Researcher: The target is a bacterial MarR family transcriptional regulator, and the site is a mostly helical surface rich in arginine.

Target sequence: MAQIDTVAAVRRFNRFYTRAIGVLERSYMGGPYTLAENRVLYEIAHGAGVTPSAIAQALDLDAGYLSRMLGRLERDGLVARARSPSDGRSVTLNLTPQGEAFFASLNARTVERVEAMIGDLSSPQKAELAGALDTAQALLAPQAAKPPIVLRPHAVGDMGWVTERHGVFYGQAYGWAPKIEAVTARICADFLDNFDPDWERCWIAERGGERVGSVFMVRESEGVARLRLLLLEPSARGEGLGKRLVDECIAFAREKGYREIVLWTHEVLTAARAIYAAAGFQLVDNYVHDDFGKPEVSETWRLRL

Starting minibinder: MKKMTDEELYDLMDEYLDIEDAEEFIKFLEKFENATDDQLEEFKQLLMLLLDPEMVKIIKEFMKSR

Structure prediction before any mutation:
């Protein structure tokens, strides 16, 4: 039942969007070409050197119809044929300079149509729409080309984000709220009050302007650094970000001349423990505490530099 | 006798956007009795764009049987 409802929702959106962007409006879509002809042009534009048989297969097109369409596009000066350099029997297709100009004009008209469609939305509504589309793409195409994750220093507002994310995630996953949120808030406040950029750093990981991870290095004592508050958003897991953040902490500690890094974690946090172990940290102590509302096994790990 | 114009084709393709049921679609295809094979290929491109694989199968059977 729920699976059927989701399919219906996707199909309803596809129908709405096809109508909204004017795909079926022949004169609005750049004049004389049909839906099929525009789809063929798209394939040629994005697959330089593509063959007619590859297009027919990709679009499930009748070969005779495709041949006639290519003839029209060639006659109109938009498409050129050439023999494949590696296979003299096959023909490759490319846009001419006139074809490239035509395709660019289609893109410009499409942009204008989208701008008109969203033009009455407020700035908050545009942001909401963009966020909804990002969410849909992440769910439907998690392997699609994502912006790279970049690391930056902390800025105003980041400690609020770190506090909120720790409270929400560990509260939901382990039942540690509200106490984990209070502890995190105090750590963040102390970090800001005592921040020494010569010895300490906070890394914020962002993808496309959205925060997806964080980690802190603070000075524990002479020659000893403490790694704190490693966090990865679910959307950024499985990409090596945890290793990358821990490696940044280690490189920073070596650069500053620390003799060792220590950290505090919990036995139940198996993903984080795996990251620390792989980086060469060793478990050196454990004990039970109930500061988060129930007994938990906490652990101290250490990396000698 | 009377051939379907390209304007009529695109009007019908727009009307399809309100059809979701396969049984309703089969009846809807009766409106395409006078469509050329090329016009049916155009309609098939719309069905593929909309990710309607059941309907693509149905229109292919329609094209074979006429």
């Amino acid at each position: 039942m729920a699976q059927i409802d989701t399919v219906a929702a996707v199909r309803r959106f596809n129908r709405f969007y096809t109508r909204a962007i004017g795909v079926l409006e022949r004169s609005y879509m750049g004049g004389p070409y049909t839906l099929a002809e525009n789809r063929v042009l798209y394939e040629i534009a994005h697959g330089a050197g593509v063959t007619p048989s590859a297009i027919a297969q990709a679009l499930d097109l009748d070969a005779g119809y495709l041949s006639r369409m290519l003839g029209r596009l060639e006659r109109d000066g938009l498409v050129a044929r050439a023999r494949s350099p590696s296979d003299g029997r096959s023909v490759t297709l490319n846009l001419t300079p006139q074809g490239e100009a035509f395709f660019a004009s289609l893109n410009a008209r499409t942009v204008e149509r989208v701008e008109a469609m969203i033009g009455d939305l407020s700035s908050p509504q545009k942001a909401e729409l963009a966020g909804a589309l990002d969410t849909a793409q992440a769910l439907l195409a998690p392997q699609a080309a994502k912006p790279p994750i970049v690391l930056r220093p902390h800025a105003v507002g980041d400690m609020g984000w770190v506090t909120e994310r720790h409270g929400v995630f560990y509260g939901q996953a382990y039942g540690w709220a509200p106490k984990i949120e209070a502890v995190t808030a105090r750590i963040c406040a102390d970090f800001l009050d005592n921040f020494d950029p010569d010895w300490e750093r906070c890394w914020i990981a962002e993808r496309g302007g959205e925060r997806v991870g964080s980690v802190f290095m603070v000075r524990e004592s002479e020659g000893v650094a403490r790694l704190r508050l490693l966090l990865l958003e679910p959307s950024a897991r499985g990409e090596g970000l945890g290793k990358r953040l821990v490696d940044e902490c280690i490189a920073f500690a070596r650069e500053k001349g620390y003799r060792e890094i220590v950290l505090w974690t919990h036995e139940v946090l198996t993903a984080a423990r795996a990251i620390y172990a792989a980086a060469g940290f060793q478990l050196v102590d454990n004990y039970v505490h109930d500061d988060f509302g129930k007994p938990e096994v906490s652990e101290t790990w250490r990396l000698r530099l | 006798m009377k051939k379907m114009t390209d304007e009529e084709l695109y009007d019908l393709m727009d009307e399809y956007l309100d059809i979701e049921d396969a049984e309703e679609f089969i009846k809807f295809l009766e409106k395409f009795e006078n469509a050329t094979d090329d016009q049916l290929e155009e309609f098939k491109q719309l069905l593929m764009l909309l990710l309607d694989p059941e309907m693509v199968k149905i229109i292919k059977e329609f094209m074979k049987s006429r």

Modeller: All structures and outcomes here are computed, not measured, by comparing predicted interfaces. Each mutant is judged against the template, the best binder so far.

Researcher: The first mutant has M to R at position 13, E to M at 20, E to Q at 42 and L to F at 49. Binder M13 touches target L24, while E42 hydrogen-bonds to target T34, Y65 and the L35 and A36 backbone. The other two make little contact. Would this tighten or loosen the grip?

Modeller: Loosen it greatly, by prediction. Binder Q42 loses those hydrogen bonds, though M20 and F49 gain packing. Removing the acid may be responsible, but four edits share the result.

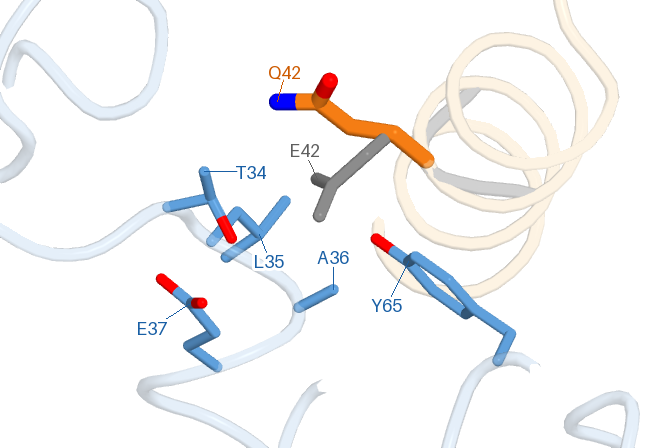
E to Q at position 42 near target T34, L35, A36 and Y65, with the old side chain gray, the new one orange and target residues blue. These views use one predicted model apiece and draw its polar contacts as dashes; the discussion ignores those that don't recur across predictions.

Researcher: Binder L46, in helix 3, rests against target L24 and L35. Does L to F at position 46 gain or lose affinity?

Modeller: It loses predicted affinity. The ring keeps both partners, but binder Y10 loses its hydrogen bond to target L35, and binder L17 leaves target L24. The extra bulk probably disturbs its neighbours.

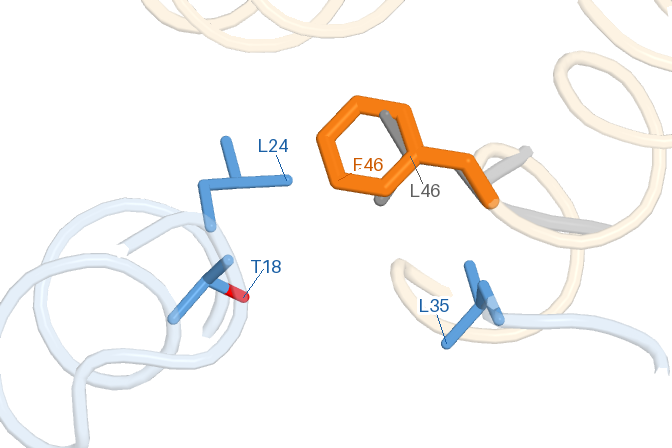
L to F at position 46, with target T18, L24 and L35.

Researcher: Take D to Q at position 18, E to Y at 20, E to D at 42 and M to L at 48. Binder D18 pairs with target R19, E20 grazes the site, E42 holds the target backbone, and M48 lies against target L59 and D60. Is the interaction likely to be reinforced?

Modeller: Yes, likely reinforced, and this becomes the template. Binder Y20 lies against target R11, R12 and R15, its backbone bonding to R11. The shorter D42 keeps the bonds to the target backbone, while Q18 and L48 make little contact. Aromatic rings suit arginine's flat face, so Y20 plausibly helps, though it is not isolated.

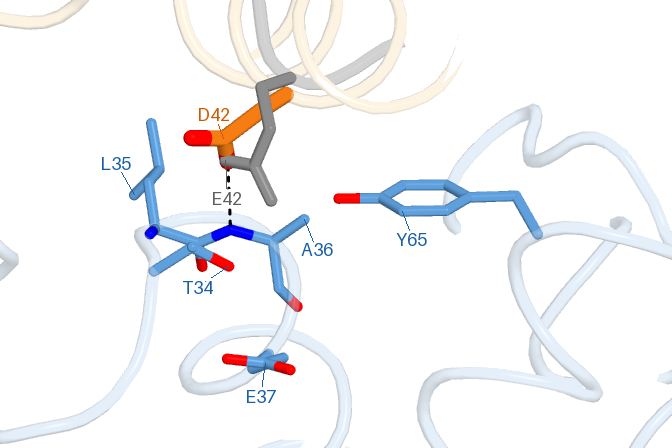
E to D at position 42, with target T34, L35, A36 and Y65.

Researcher: Binder D42 touches target T34 and bonds to the L35 and A36 backbone. Give me a call on D to L at position 42: keep, cut or indifferent?

Modeller: Cut; predicted binding worsens. Leucine only touches target A36. Its side chain cannot accept hydrogen bonds from backbone amides, which probably explains the loss.

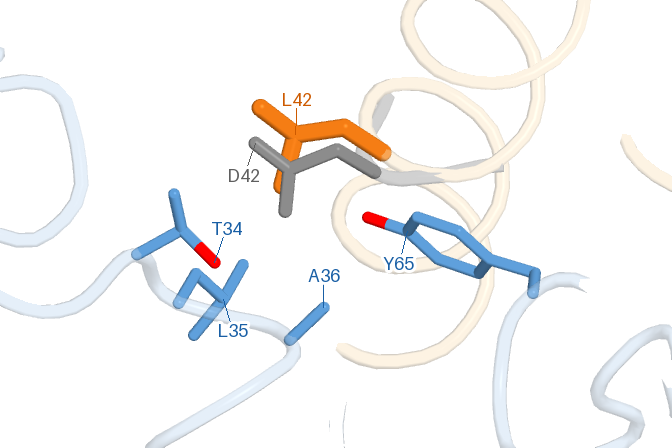
D to L at position 42, with target T34, L35 and A36.

Researcher: Next come I to L at position 19, D to E at 38, Q to R at 45 and D to N at 52. On the target, the old residues respectively contact R15; Y65 and R68; L35, A36, R39, L59 and L61; and R11 and R15. Does this mutant bind less well?

Modeller: Yes, far less well in the prediction, which yields no reliable placement. An arginine crowded beside target R39 could be unfavorable, but there are no contacts to confirm that.

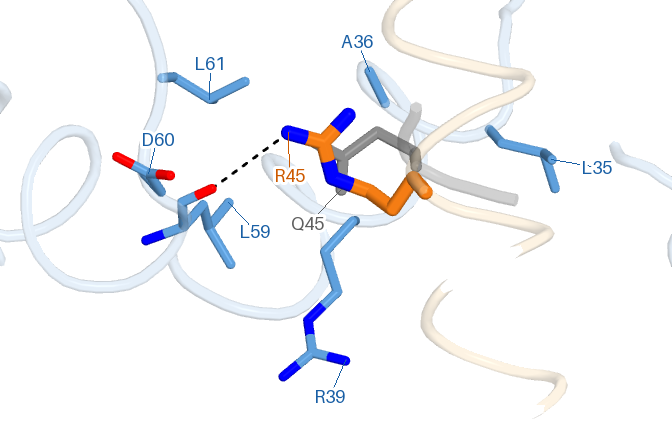
Q to R at position 45, with target L35, R39, L59 and L61.

Researcher: Binder D52 forms salt bridges with target R11 and R15. Can I order D to N at position 52 alone without worrying about losing binding?

Modeller: No, binding is expected to drop. Asparagine hardly reaches either arginine, and binder Y20 loses some packing. Since the shape is similar, charge is probably what matters.

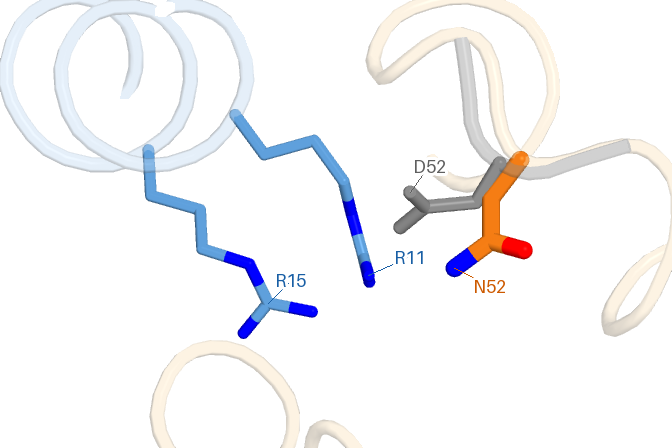
D to N at position 52, with target R11 and R15.

Researcher: Consider K to E at position 3, Y to E at 20, T to S at 36 and M to Y at 55. Only binder Y20 has substantial contacts, with target R11, R12 and R15. Tighter or looser?

Modeller: Looser, as modelled. Binder E20 makes no lasting contact, and the others add little. That fits a useful ring at position 20, without excluding effects from the other edits.

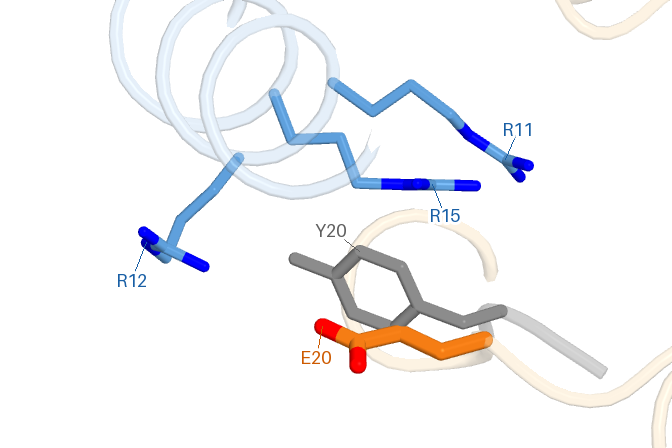
Y to E at position 20, with target R11, R12 and R15.

Researcher: Now D to N at position 38, K to R at 44, L to I at 48 and L to Q at 50. Binder D38 contacts target Y65 and R68, K44 bonds to target D60, L48 is peripheral, and L50 sits against target N14, R15 and T18. Is affinity gained or lost?

Modeller: Much predicted affinity is lost. Binder N38 gives up the salt bridge to target R68, although R44 gains one to target D60 and Q50 adds hydrogen bonds. The missing acid or the cost of burying a polar group at 50 may outweigh those gains.

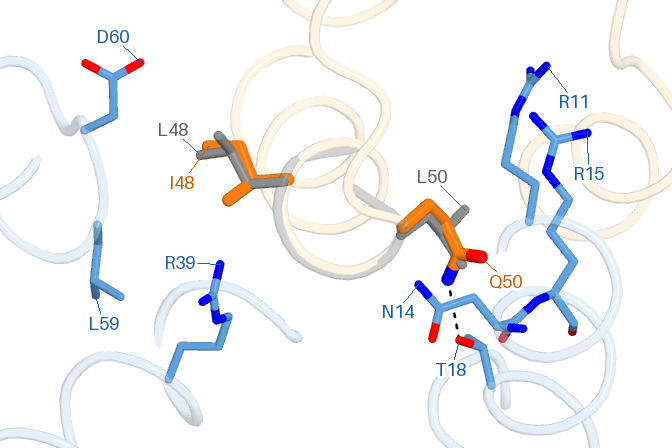
L to Q at position 50 and L to I at 48, with target N14, R15, T18, L59 and D60.

Researcher: What about D to R at position 38, D to E at 42, L to A at 49 and L to I at 50? Binder D38 pairs with target R68, D42 holds the target backbone, L49 touches target R39, and L50 covers target N14, R15 and T18. Is the interaction reinforced?

Modeller: No, it is predicted to be badly undermined. Binder R38 loses the salt bridge, A49 scarcely reaches target R39, and I50 stops packing against target N14. Binder E42 retains the backbone bonds, so charge reversal and poorer packing are likelier causes.

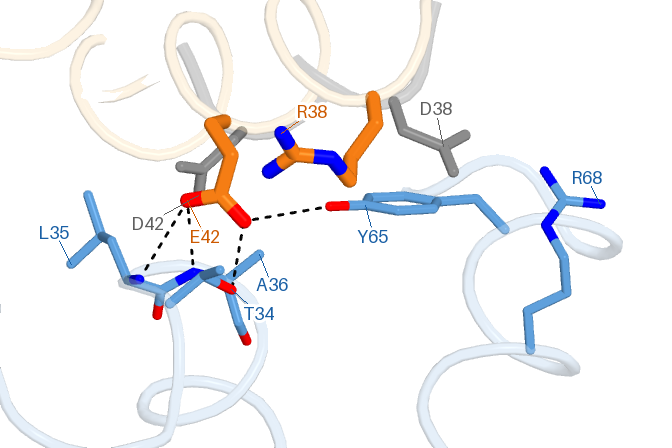
D to E at position 42 and D to R at 38, with target T34, L35, A36, Y65 and R68.

Researcher: Binder E41 touches target Y65 and sits near target D62. Keep, cut or indifferent on E to R at position 41?

Modeller: Keep; predicted binding improves, making this the template. Arginine rests against target D62 and Y65, and binder K44 gains a salt bridge to target D60. Relieving repulsion between acids probably outweighs placing a positive charge near target R68.

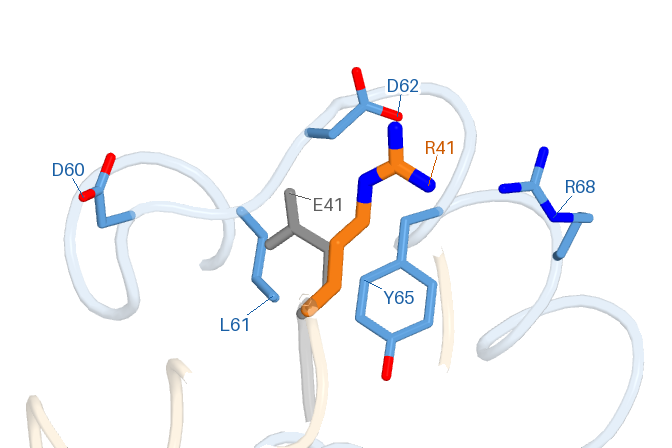
E to R at position 41, with target D60, D62, Y65 and R68.

Researcher: Try Y to W at position 16, L to F at 48, L to G at 49 and L to I at 50. Binder Y16 hydrogen-bonds to target R15, L48 makes little contact, L49 touches target R39, and L50 meets target N14 and R15. Does it bind less well?

Modeller: Yes, far less well, by prediction. Binder W16 trades its hydrogen bond for packing, G49 loses most contact, F48 gains some, and I50 keeps its partners. Glycine may also destabilize helix 3, though no edit is isolated.

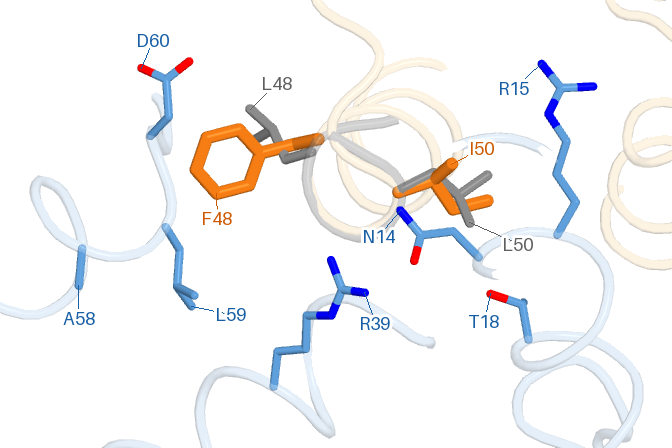
L to I at position 50 and L to F at 48, with target N14, R15, L59 and D60.

Researcher: Binder D52 still pairs with target R11 and R15. Can I order D to L at position 52 without losing binding?

Modeller: No, modelled binding drops. Leucine touches target R11, but both salt bridges vanish and binder Y20 again loses contacts. As with asparagine, the missing charge is the likely cause.

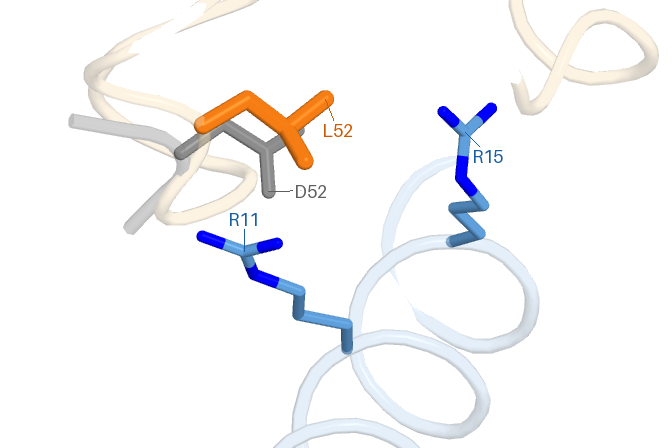
D to L at position 52, with target R11 and R15.

Researcher: Take Q to D at position 18, D to N at 42, K to L at 44 and L to E at 50. On the target, the old residues respectively graze R19, hold the L35 and A36 backbone, pair with D60, and touch N14 and R15. Would the grip tighten or loosen?

Modeller: It is predicted to loosen sharply, with no dependable binding arrangement. Removing two interacting charges while making a packing residue acidic could explain it, but the effects cannot be separated.

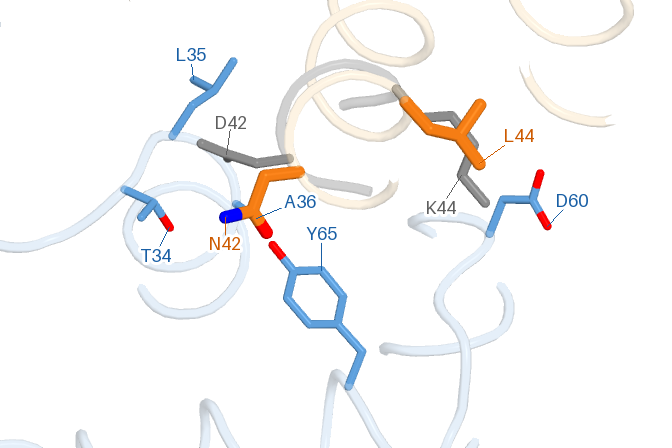
D to N at position 42 and K to L at 44, overlaid on the template's pose, with target T34, L35, A36 and D60.

Researcher: Consider D to Y at position 42, L to D at 48, L to S at 50 and V to N at 56. Binder D42 and L50 have those same contacts, while L48 and V56 only brush the target around D60. Does affinity rise or fall?

Modeller: Computed affinity falls steeply, and the placement is too uncertain to read contacts. Losing both the acid at 42 and the leucine at 50 is a plausible cause.

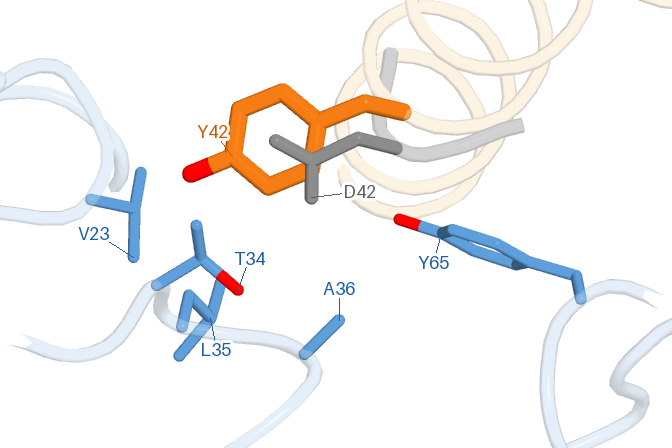
D to Y at position 42, with target T34, L35, A36 and Y65.

Researcher: Which design is best overall?

Modeller: The one carrying D to Q at position 18, E to Y at 20, E to R at 41, E to D at 42 and M to L at 48. It is predicted to bind better than the start, with a confidently modelled interface.

Its sequence: MKKMTDEELYDLMDEYLQIYDAEEFIKFLEKFENATDDQLRDFKQLLLLLLDPEMVKIIKEFMKSR

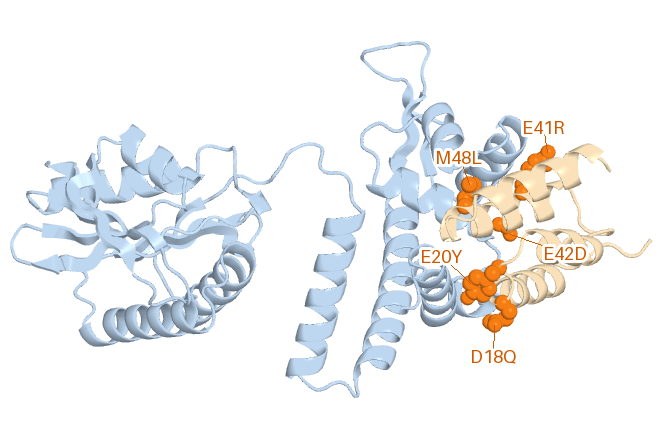
The final complex, with the target pale blue, the binder pale orange and side chains that differ from the start as orange spheres.

Researcher: What does this target want from a binder?

Modeller: The predictions favor an acid at binder position 42 for the target's L35 and A36 backbone, aspartate at 52 for target R11 and R15, arginine over glutamate at 41 near target D62, and leucine over phenylalanine at 46. Single edits support each of these.

Combined edits suggest, less firmly, keeping binder Y20 against the target's arginines, D38 beside target R68, Q45 bonding to target R39, and leucines at 49 and 50 for packing. The predictions argue against neutralizing the acids at 42 and 52, adding bulk at 46 and, more tentatively, shrinking 49 or making 50 polar.